# Designing a minibinder for protease inhibitor SIL-V2

Target, protease inhibitor SIL-V2: SLYAPSALVLTIGQGDSASAGIQRAVTLSCMPTPSGTHPDARDACAQLRQADGKFDELTATKAGTYCTKEWNPVTVTATGVWEGQRVNYSHTFGNPCMAKAAKSTVFSF

Starting binder: DDRDRRFVEAFRKFVRGYQRFFNTYAYPKFPKDDGKDAKDAFSSYSQTFGQKFGESDDEVNRKLRQLIDRFERALDKIFDD

Modelled complex:
Amino acid sequence: SLYAPSALVLTIGQGDSASAGIQRAVTLSCMPTPSGTHPDARDACAQLRQADGKFDELTATKAGTYCTKEWNPVTVTATGVWEGQRVNYSHTFGNPCMAKAAKSTVFSF
Amino acid sequence: DDRDRRFVEAFRKFVRGYQRFFNTYAYPKFPKDDGKDAKDAFSSYSQTFGQKFGESDDEVNRKLRQLIDRFERALDKIFDD
């Protein structure tokens, strides 16, 4: 087809594993228009497009971040496809402060 | 393309299953009214439901994990991982 799908199931959970306690899940579809249960689907799709689907750019630690080093892990995942290519992404933040500091619209739900 | 079509079918199945999961565990007493924007209502309640999930419930979390596992296995088949 001329337009490959871009659609994901996104999760946020407690723990240091993608398979552990999922607390929230949303769907995000970016083609033909942003949709799904993600509360900010338009902005989330824009963020992904700007990053060219590179999820590590969305979870990277930002300069100037100040958080304690308390170990209270939060794991985010993305599963689906981006422009027809399989996505199986997982990232563990050391605690909720670090997760919030990433300021990722994609993983803010 | 057949892979794209198979993915779209799997994704739609997940969406339907997630709506059923939400109706069963998040808002069992939510009335089903015609004429309302179901997407806006579902989105609003899914956010509230996620916040209440912060108060861990093992059965609810397990059911959600099962739904996601089914989707992941469908993707494995489609992409032959």

Nothing here has been measured: every structure and every effect on binding is a computer prediction.

## Design 1

Is it true that A26->V/P31->A/N61->Q would leave binding unaffected?

Yes, predicted binding is essentially unaffected. The binder's loop positions 26 and 31 have no lasting contact before or after. In helix 3, N61 only grazes target I22, while the longer Q61 rests against target G21. Binder F11 and Q47 lose target V9 and P39, respectively, so gains and losses may cancel. The starting binder remains the working design.

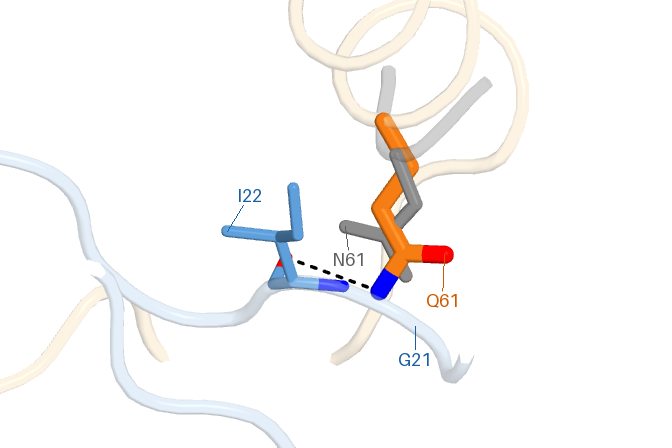
N61->Q near target G21 and I22, with the old side chain gray, the new one orange and target residues blue. Each close-up shows one of several predicted models, with close polar atoms joined by dashes; the discussion ignores those that don't recur across predictions.

## Design 2

Is binding gained or reduced with K39->L/F42->H/F71->R?

Sharply reduced, in the prediction, and no reliable bound arrangement emerges. In the working design's helix 2, K39 has no regular partner and F42 touches target T37. F71, in helix 3, covers target V9, T79 and G80. Putting a charged arginine on that largely nonpolar patch is a plausible cause, though the three substitutions cannot be separated. None is kept.

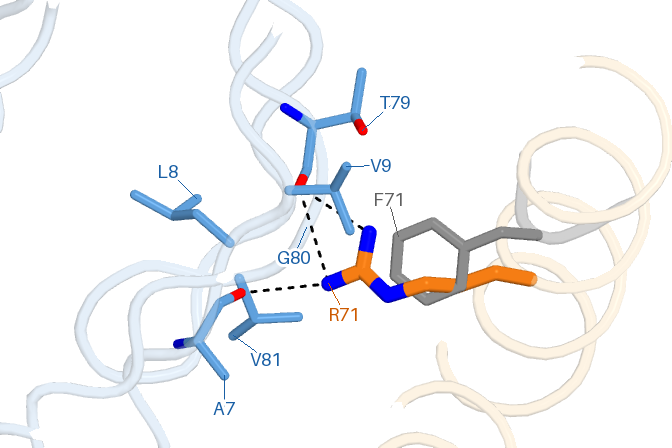
F71->R with target A7, L8, V9, T79, G80 and V81.

## Design 3

What verdict describes the binding consequence of D4->P/Y18->M/Q47->E?

Decline, and the predicted drop is large. In helix 1, P4 touches target P5 as D4 did. M18 still meets target A25 but cannot make the tyrosine's hydrogen bond to its backbone. In helix 2, E47 loses the contact Q47 had with target P39, and the binder shifts on the target. Losing the ring at 18 or straining a helix with proline could each contribute. The working design stands.

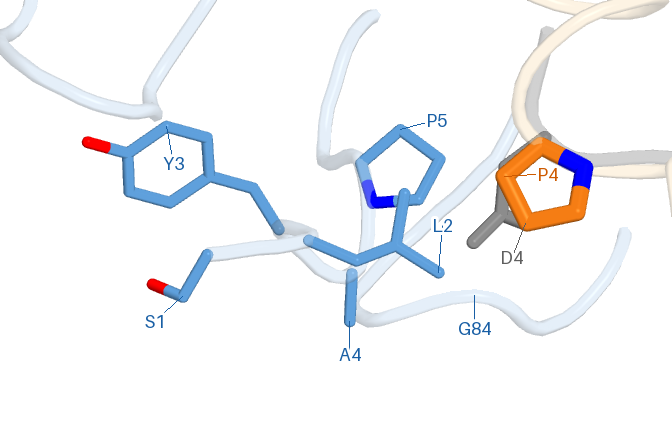
D4->P with target S1 through P5 and G84.

## Design 4

Could you advise whether D4->G/F53->Y weakens or strengthens the binder's grip?

It weakens the modelled grip. Without a side chain, binder G4 hardly reaches target P5, which D4 lay against. In the binder's loop after helix 2, F53 brushes target Q23 and R24, whereas Y53 makes no consistent contact. Both sites lose a little, and glycine may also loosen the start of helix 1. The pair is dropped.

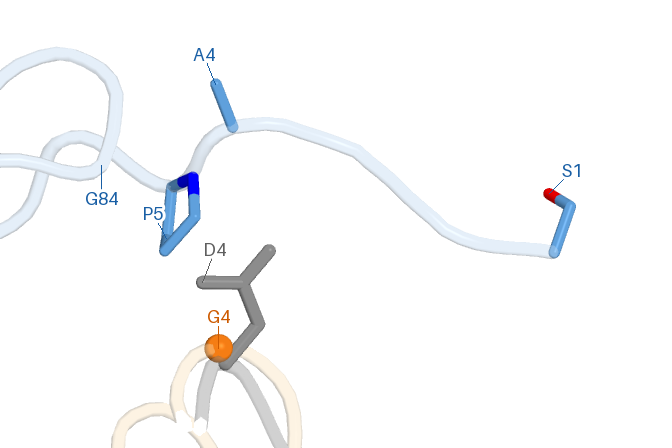
D4->G with target S1, A4, P5 and G84.

## Design 5

Should Y18->F/K39->Y/G50->L go into an affinity-maturation round?

That is optional, as predicted binding hardly changes. Binder F18 gives up the hydrogen bond to target A25 but still lies against it, suggesting that the hydroxyl is dispensable. In helix 2, position 39 stays out of contact, while L50 reaches target R24 and A25, where glycine only skimmed Q23 and R24. Binder F11 loses target V9. With no net gain, the working design is unchanged.

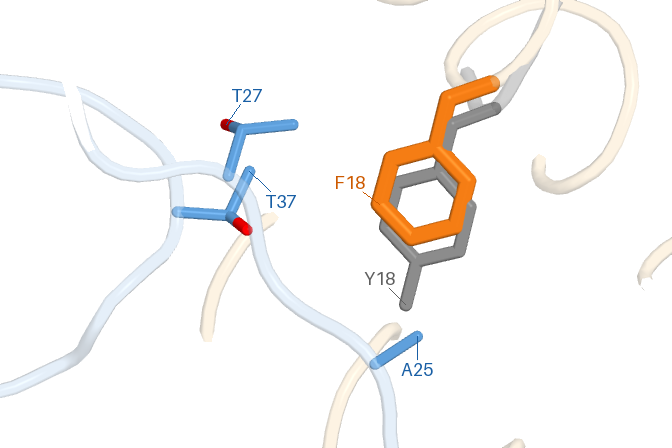
Y18->F with target A25, T27 and T37.

## Design 6

Is it true that F53->P/G54->V/N61->Q would leave binding unaffected?

No, binding is predicted to rise. In the binder's loop, P53 touches target Q23 and R24 as lightly as F53 did. But where G54 only grazed target Q23, V54 nestles against I22 and Q23 and forms a backbone-to-backbone hydrogen bond with Q23. Binder Q61 meets target G21 and hydrogen-bonds to the I22 backbone. Binder Q51 adds a backbone hydrogen bond to target R24 and contact with P39, while binder F11, F42 and Q47 lose target V9, T37 and P39, respectively.

Proline and valine restrict backbone motion and may hold the loop against this target strand. N61->Q brought no gain in design 1, which points toward the loop or the combination. This becomes the working design.

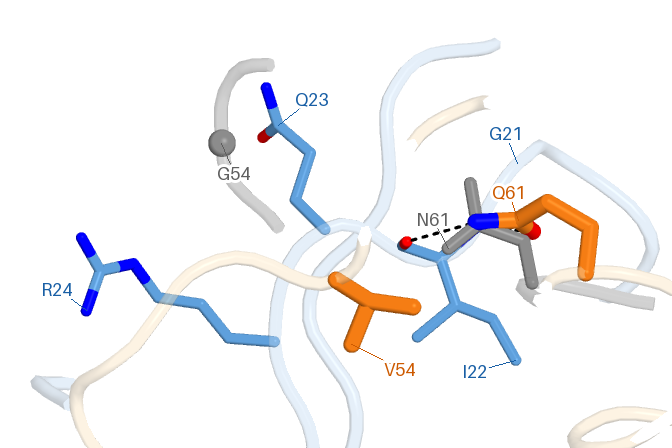
G54->V and N61->Q with target G21, I22, Q23 and R24, the old binder overlaid on the new pose.

## Design 7

Is binding gained or reduced with Y18->F/Q47->R?

Gained, by prediction. Binder F18 trades its hydrogen bond for broader contact, spanning target A25, V26 and T27 instead of A25 alone. In helix 2, R47 just reaches target T37, where Q47 had no stable partner, and binder V8 eases off target P5. A ring freed from its hydrogen bond may lie better along the strand. Still, Y18->F was part of a neutral set in design 5, so the gain may depend on R47 or the new loop. Both substitutions enter the working design.

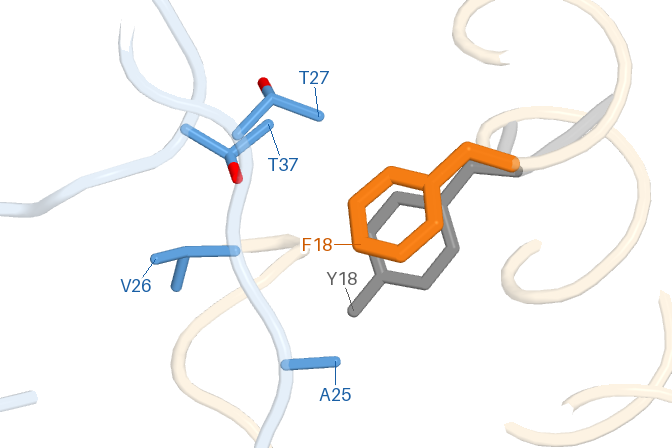
Y18->F with target A25, V26, T27 and T37.

## Design 8

What does F14->A/R47->L do to binding?

Decline, a steep one in the prediction. F14 in helix 1 covers target V9 and T27, and alanine is too short to reach either. Binder L47 loses only a faint touch on target T37, making the missing ring the likelier cause. Binder V15 and F18 pick up target T27 and V9, but contacts with target V26, P39 and I22 are lost. Neither substitution is kept.

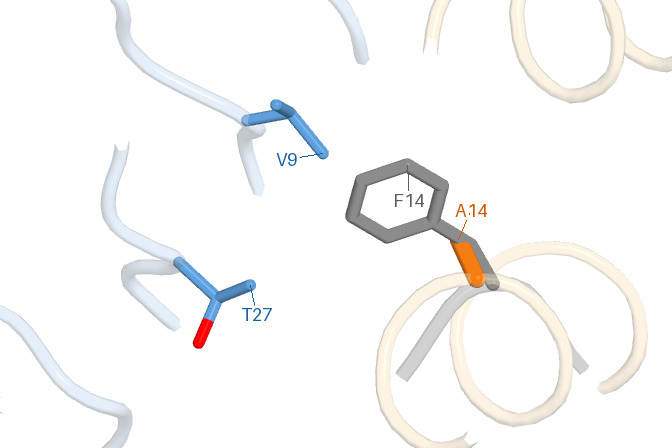
F14->A with target V9 and T27.

## Design 9

Does V8->R/D34->P weaken or strengthen the binder's grip?

Neither, as the computed grip is much the same. In helix 1, V8 only skims target P5, whereas R8 lies against it and hydrogen-bonds to the backbone of target Y3. Binder loop position 34 remains out of contact. A bond so near the target's chain end may be too exposed to add much. The working design stays.

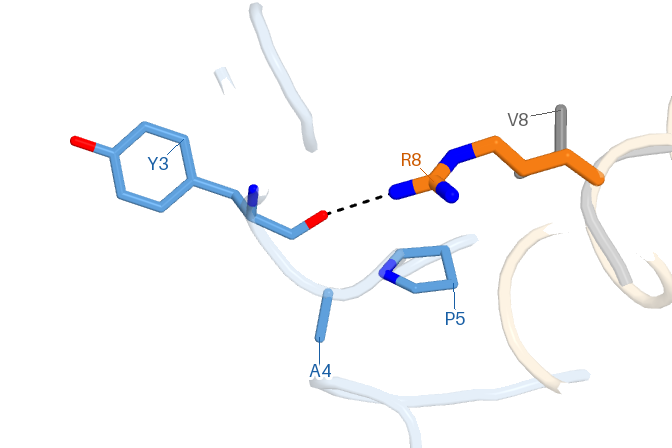
V8->R with target Y3, A4 and P5.

## Design 10

Should F14->M/Q61->Y/D76->N go into an affinity-maturation round?

No, the set is predicted to undermine binding severely. Binder M14 keeps target V9 but loses T27. Binder Y61 leans on target I22, without glutamine's backbone hydrogen bond or its contact with G21. In helix 3, neutral N76 reduces the salt bridge with target R86 to a hydrogen bond. The binder shifts, and its V54 loses target I22 and the backbone bond to Q23. With several anchors disturbed together, no single cause stands out. The set is discarded.

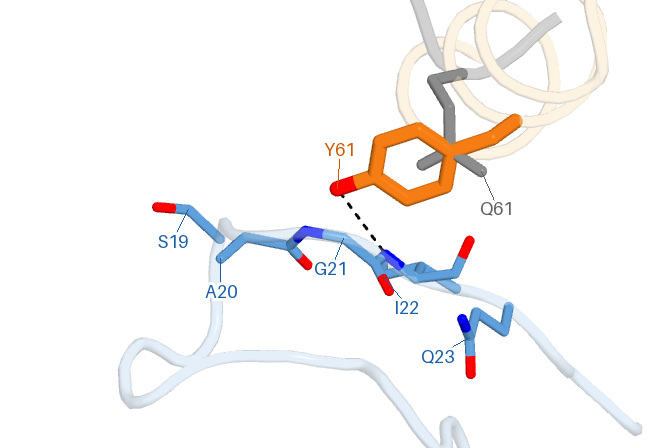
Q61->Y with target S19 through Q23.

## Design 11

Is it true that F7->M/F11->L/R65->Y would leave binding unaffected?

No, predicted binding falls a long way. In helix 1, F7 covers target P5, A7, G80 and V81, but M7 retains only P5 and V81. Binder F11 spans target A7, L8 and T27, while L11 reaches only A7. In helix 3, Y65 touches target S19 but loses arginine's hydrogen bond to the A18 backbone. Hydrophobicity alone seems insufficient here, as the broad rings cover more surface. The working design is retained.

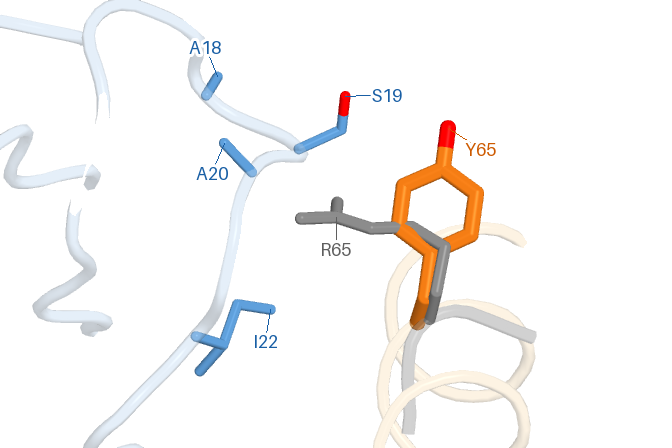
R65->Y with target A18, S19, A20 and I22.

## Design 12

Is binding gained or reduced with S46->A/E55->D?

Neither, since predicted binding stays level. Binder positions 46, in helix 2, and 55, in the following loop, have no persistent target contact in either form. Binder V8 settles on target P5, to no evident benefit. These mild changes appear tolerated but are not carried forward.

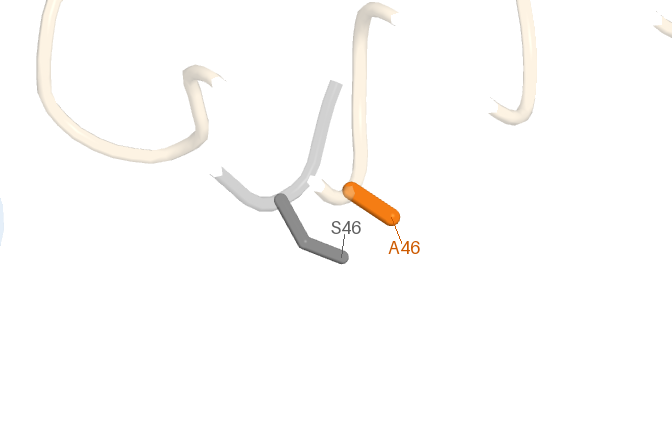
S46->A, with no target residue near enough to draw.

## Design 13

Which word sums up the effect of K39->D/E55->D on binding?

None, as far as the prediction shows. Binder position 39 reverses its charge and position 55 is shortened, but neither engages the target before or after, which probably explains the tolerance. Binder V8 again meets target P5. The working design is unchanged.

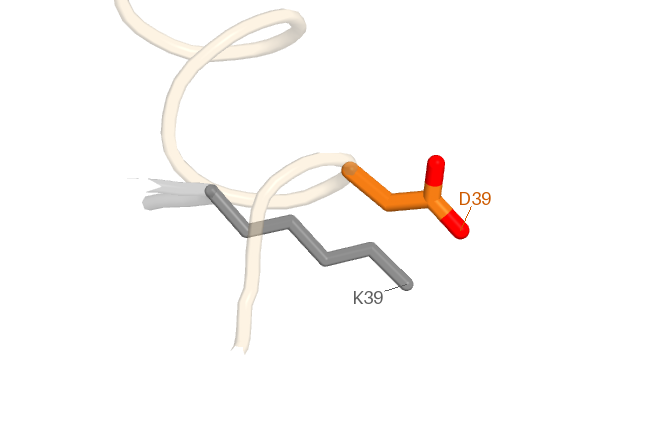
K39->D, with the old binder overlaid on the new pose and no target residue near enough to draw.

## Design 14

Could you advise whether F18->M/F22->V/R65->A weakens or strengthens the grip?

It greatly weakens the predicted grip, leaving no dependable model of the complex. The substitutions remove the binder's F18 ring from target A25, V26 and T27, shrink its helix 1 neighbor F22, which grazed A25, and delete the R65 hydrogen bond to target A18. Methionine at 18 also accompanied the large drop in design 3, consistent with a need for a ring, though neither design isolates it. All three are left behind.

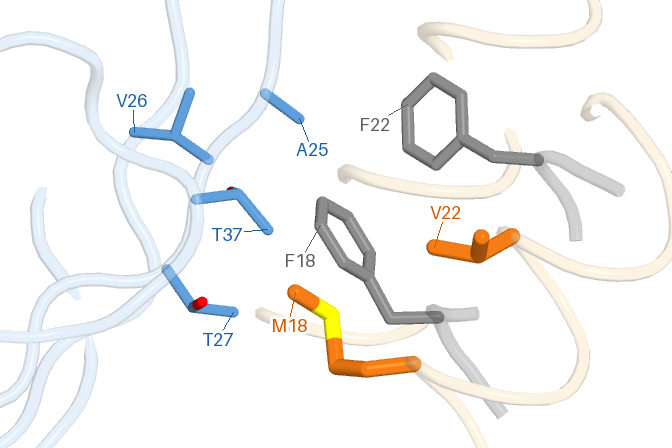
F18->M and F22->V with target A25, V26, T27 and T37, the variant overlaid on the earlier design's pose.

## Design 15

Should L64->M/R65->K/E72->A go into an affinity-maturation round?

No, these helix 3 substitutions are expected to undermine binding. Binder M64 meets target A25 in place of I22. K65 keeps the positive charge and touches target S19, but lacks the hydrogen bond to A18. Binder A72 only brushes target T79 and R86, where E72 lay against T79. The binder shifts, and its V54 loses target I22 and the backbone bond to Q23. Even conservative changes may upset the fit around I22. The working design stands.

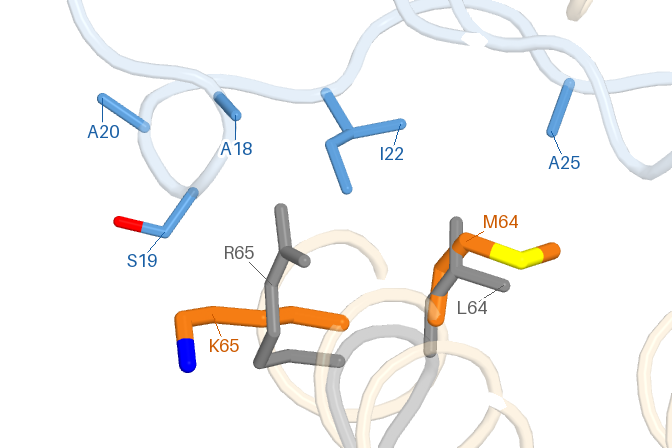
R65->K and L64->M with target A18, S19, A20, I22 and A25.

## Design 16

Is it true that P53->Y/V54->I/F79->W would leave binding unaffected?

No, modelled binding drops. Binder Y53 loses proline's light contact with the target. Binder I54 touches only target Q23, giving up I22, R24 and the backbone hydrogen bond. In helix 3, W79 covers target V81 and R86 just as F79 did. New contacts with target T37, F109 and Q23 do not compensate. The loop is the likelier cause, perhaps because it loses rigidity or cannot fit the larger isoleucine. The set is not adopted.

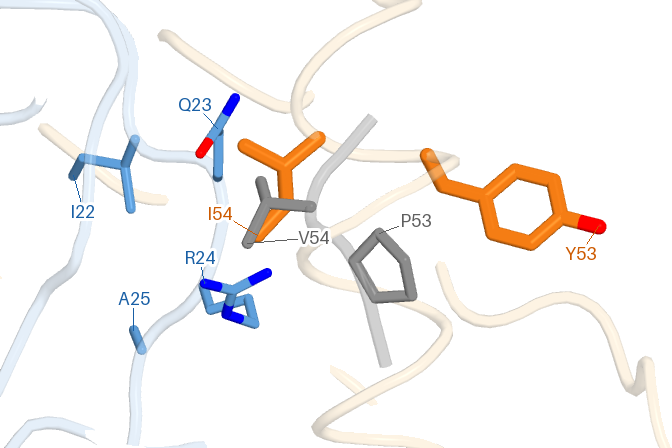
V54->I and P53->Y with target I22, Q23, R24 and A25.

## Design 17

Is binding gained or reduced with Q19->L/S46->A?

Neither, with the prediction about the same. Binder L19 in helix 1 and A46 in helix 2 each graze target T37, where their polar predecessors had no regular contact, and binder V8 rests on target P5. Such glancing contacts probably bury too little surface to matter. The working design stays.

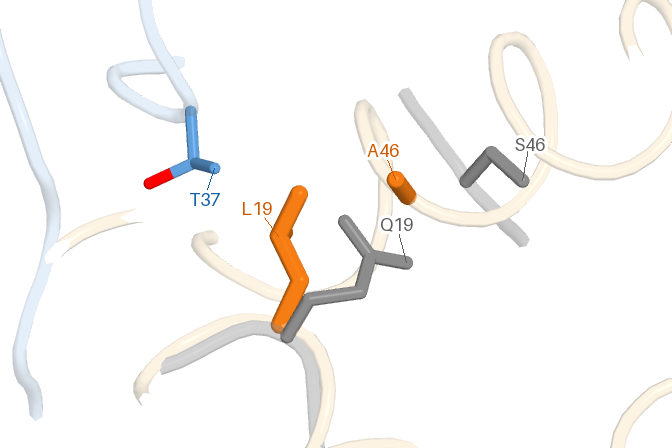
S46->A and Q19->L with target T37.

## Design 18

What verdict describes the binding consequence of F7->P/L64->V?

Decline, and predicted to be severe. Binder P7 loses all of phenylalanine's contacts with target P5, A7, G80 and V81, and proline may distort helix 1. The shorter binder V64 scarcely reaches target I22. Binder F18 and Q61 also lose target V26 and G21. Both substitutions strip away nonpolar contact, so either could contribute, and neither is kept.

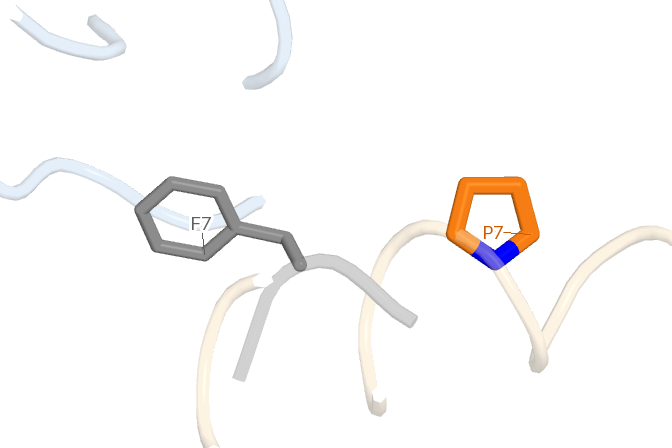
F7->P, with the old binder overlaid on the new pose and no target residue near enough to draw.

## What does this target want from a binder?

The best predicted binder is design 7, which carries Y18->F/Q47->R/F53->P/G54->V/N61->Q: DDRDRRFVEAFRKFVRGFQRFFNTYAYPKFPKDDGKDAKDAFSSYSRTFGQKPVESDDEVQRKLRQLIDRFERALDKIFDD

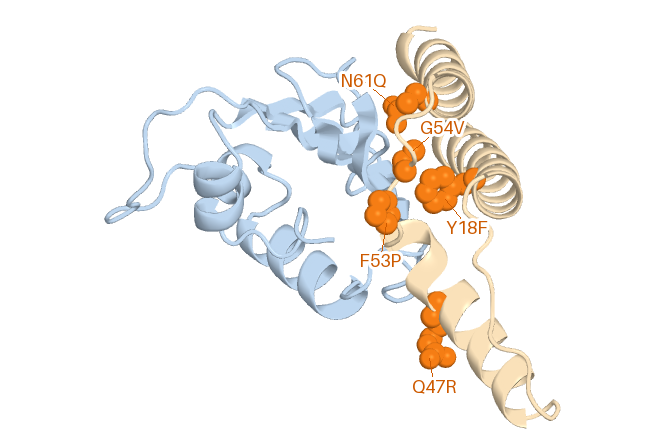
The final complex, with the target pale blue, the binder pale orange and side chains that differ from the start as orange spheres.

The predictions favor broad aromatic side chains at binder positions 7, 11, 14 and 18, covering the target strands at A7 to V9 and A25 to T27 and the neighboring loops. In helix 3, they favor keeping F71, L75 and F79 over target V9, T79 to V81 and R86, with an acid at 76 to pair with R86.

Along target A18 to R24, they favor backbone hydrogen bonds from binder Q51, V54, Q61 and R65, supported by proline at 53 and leucine at 64. Extra contacts near target Y3 or T37 offer little on their own, and binder positions 26, 31, 34, 39, 46 and 55 appear tolerant.

Because the substitutions came in groups, these preferences are inferences. The predictions argue against shrinking the aromatic residues or swapping them for methionine, putting charge at 71, placing proline or glycine early in helix 1, and disturbing the loop's backbone bond to target Q23.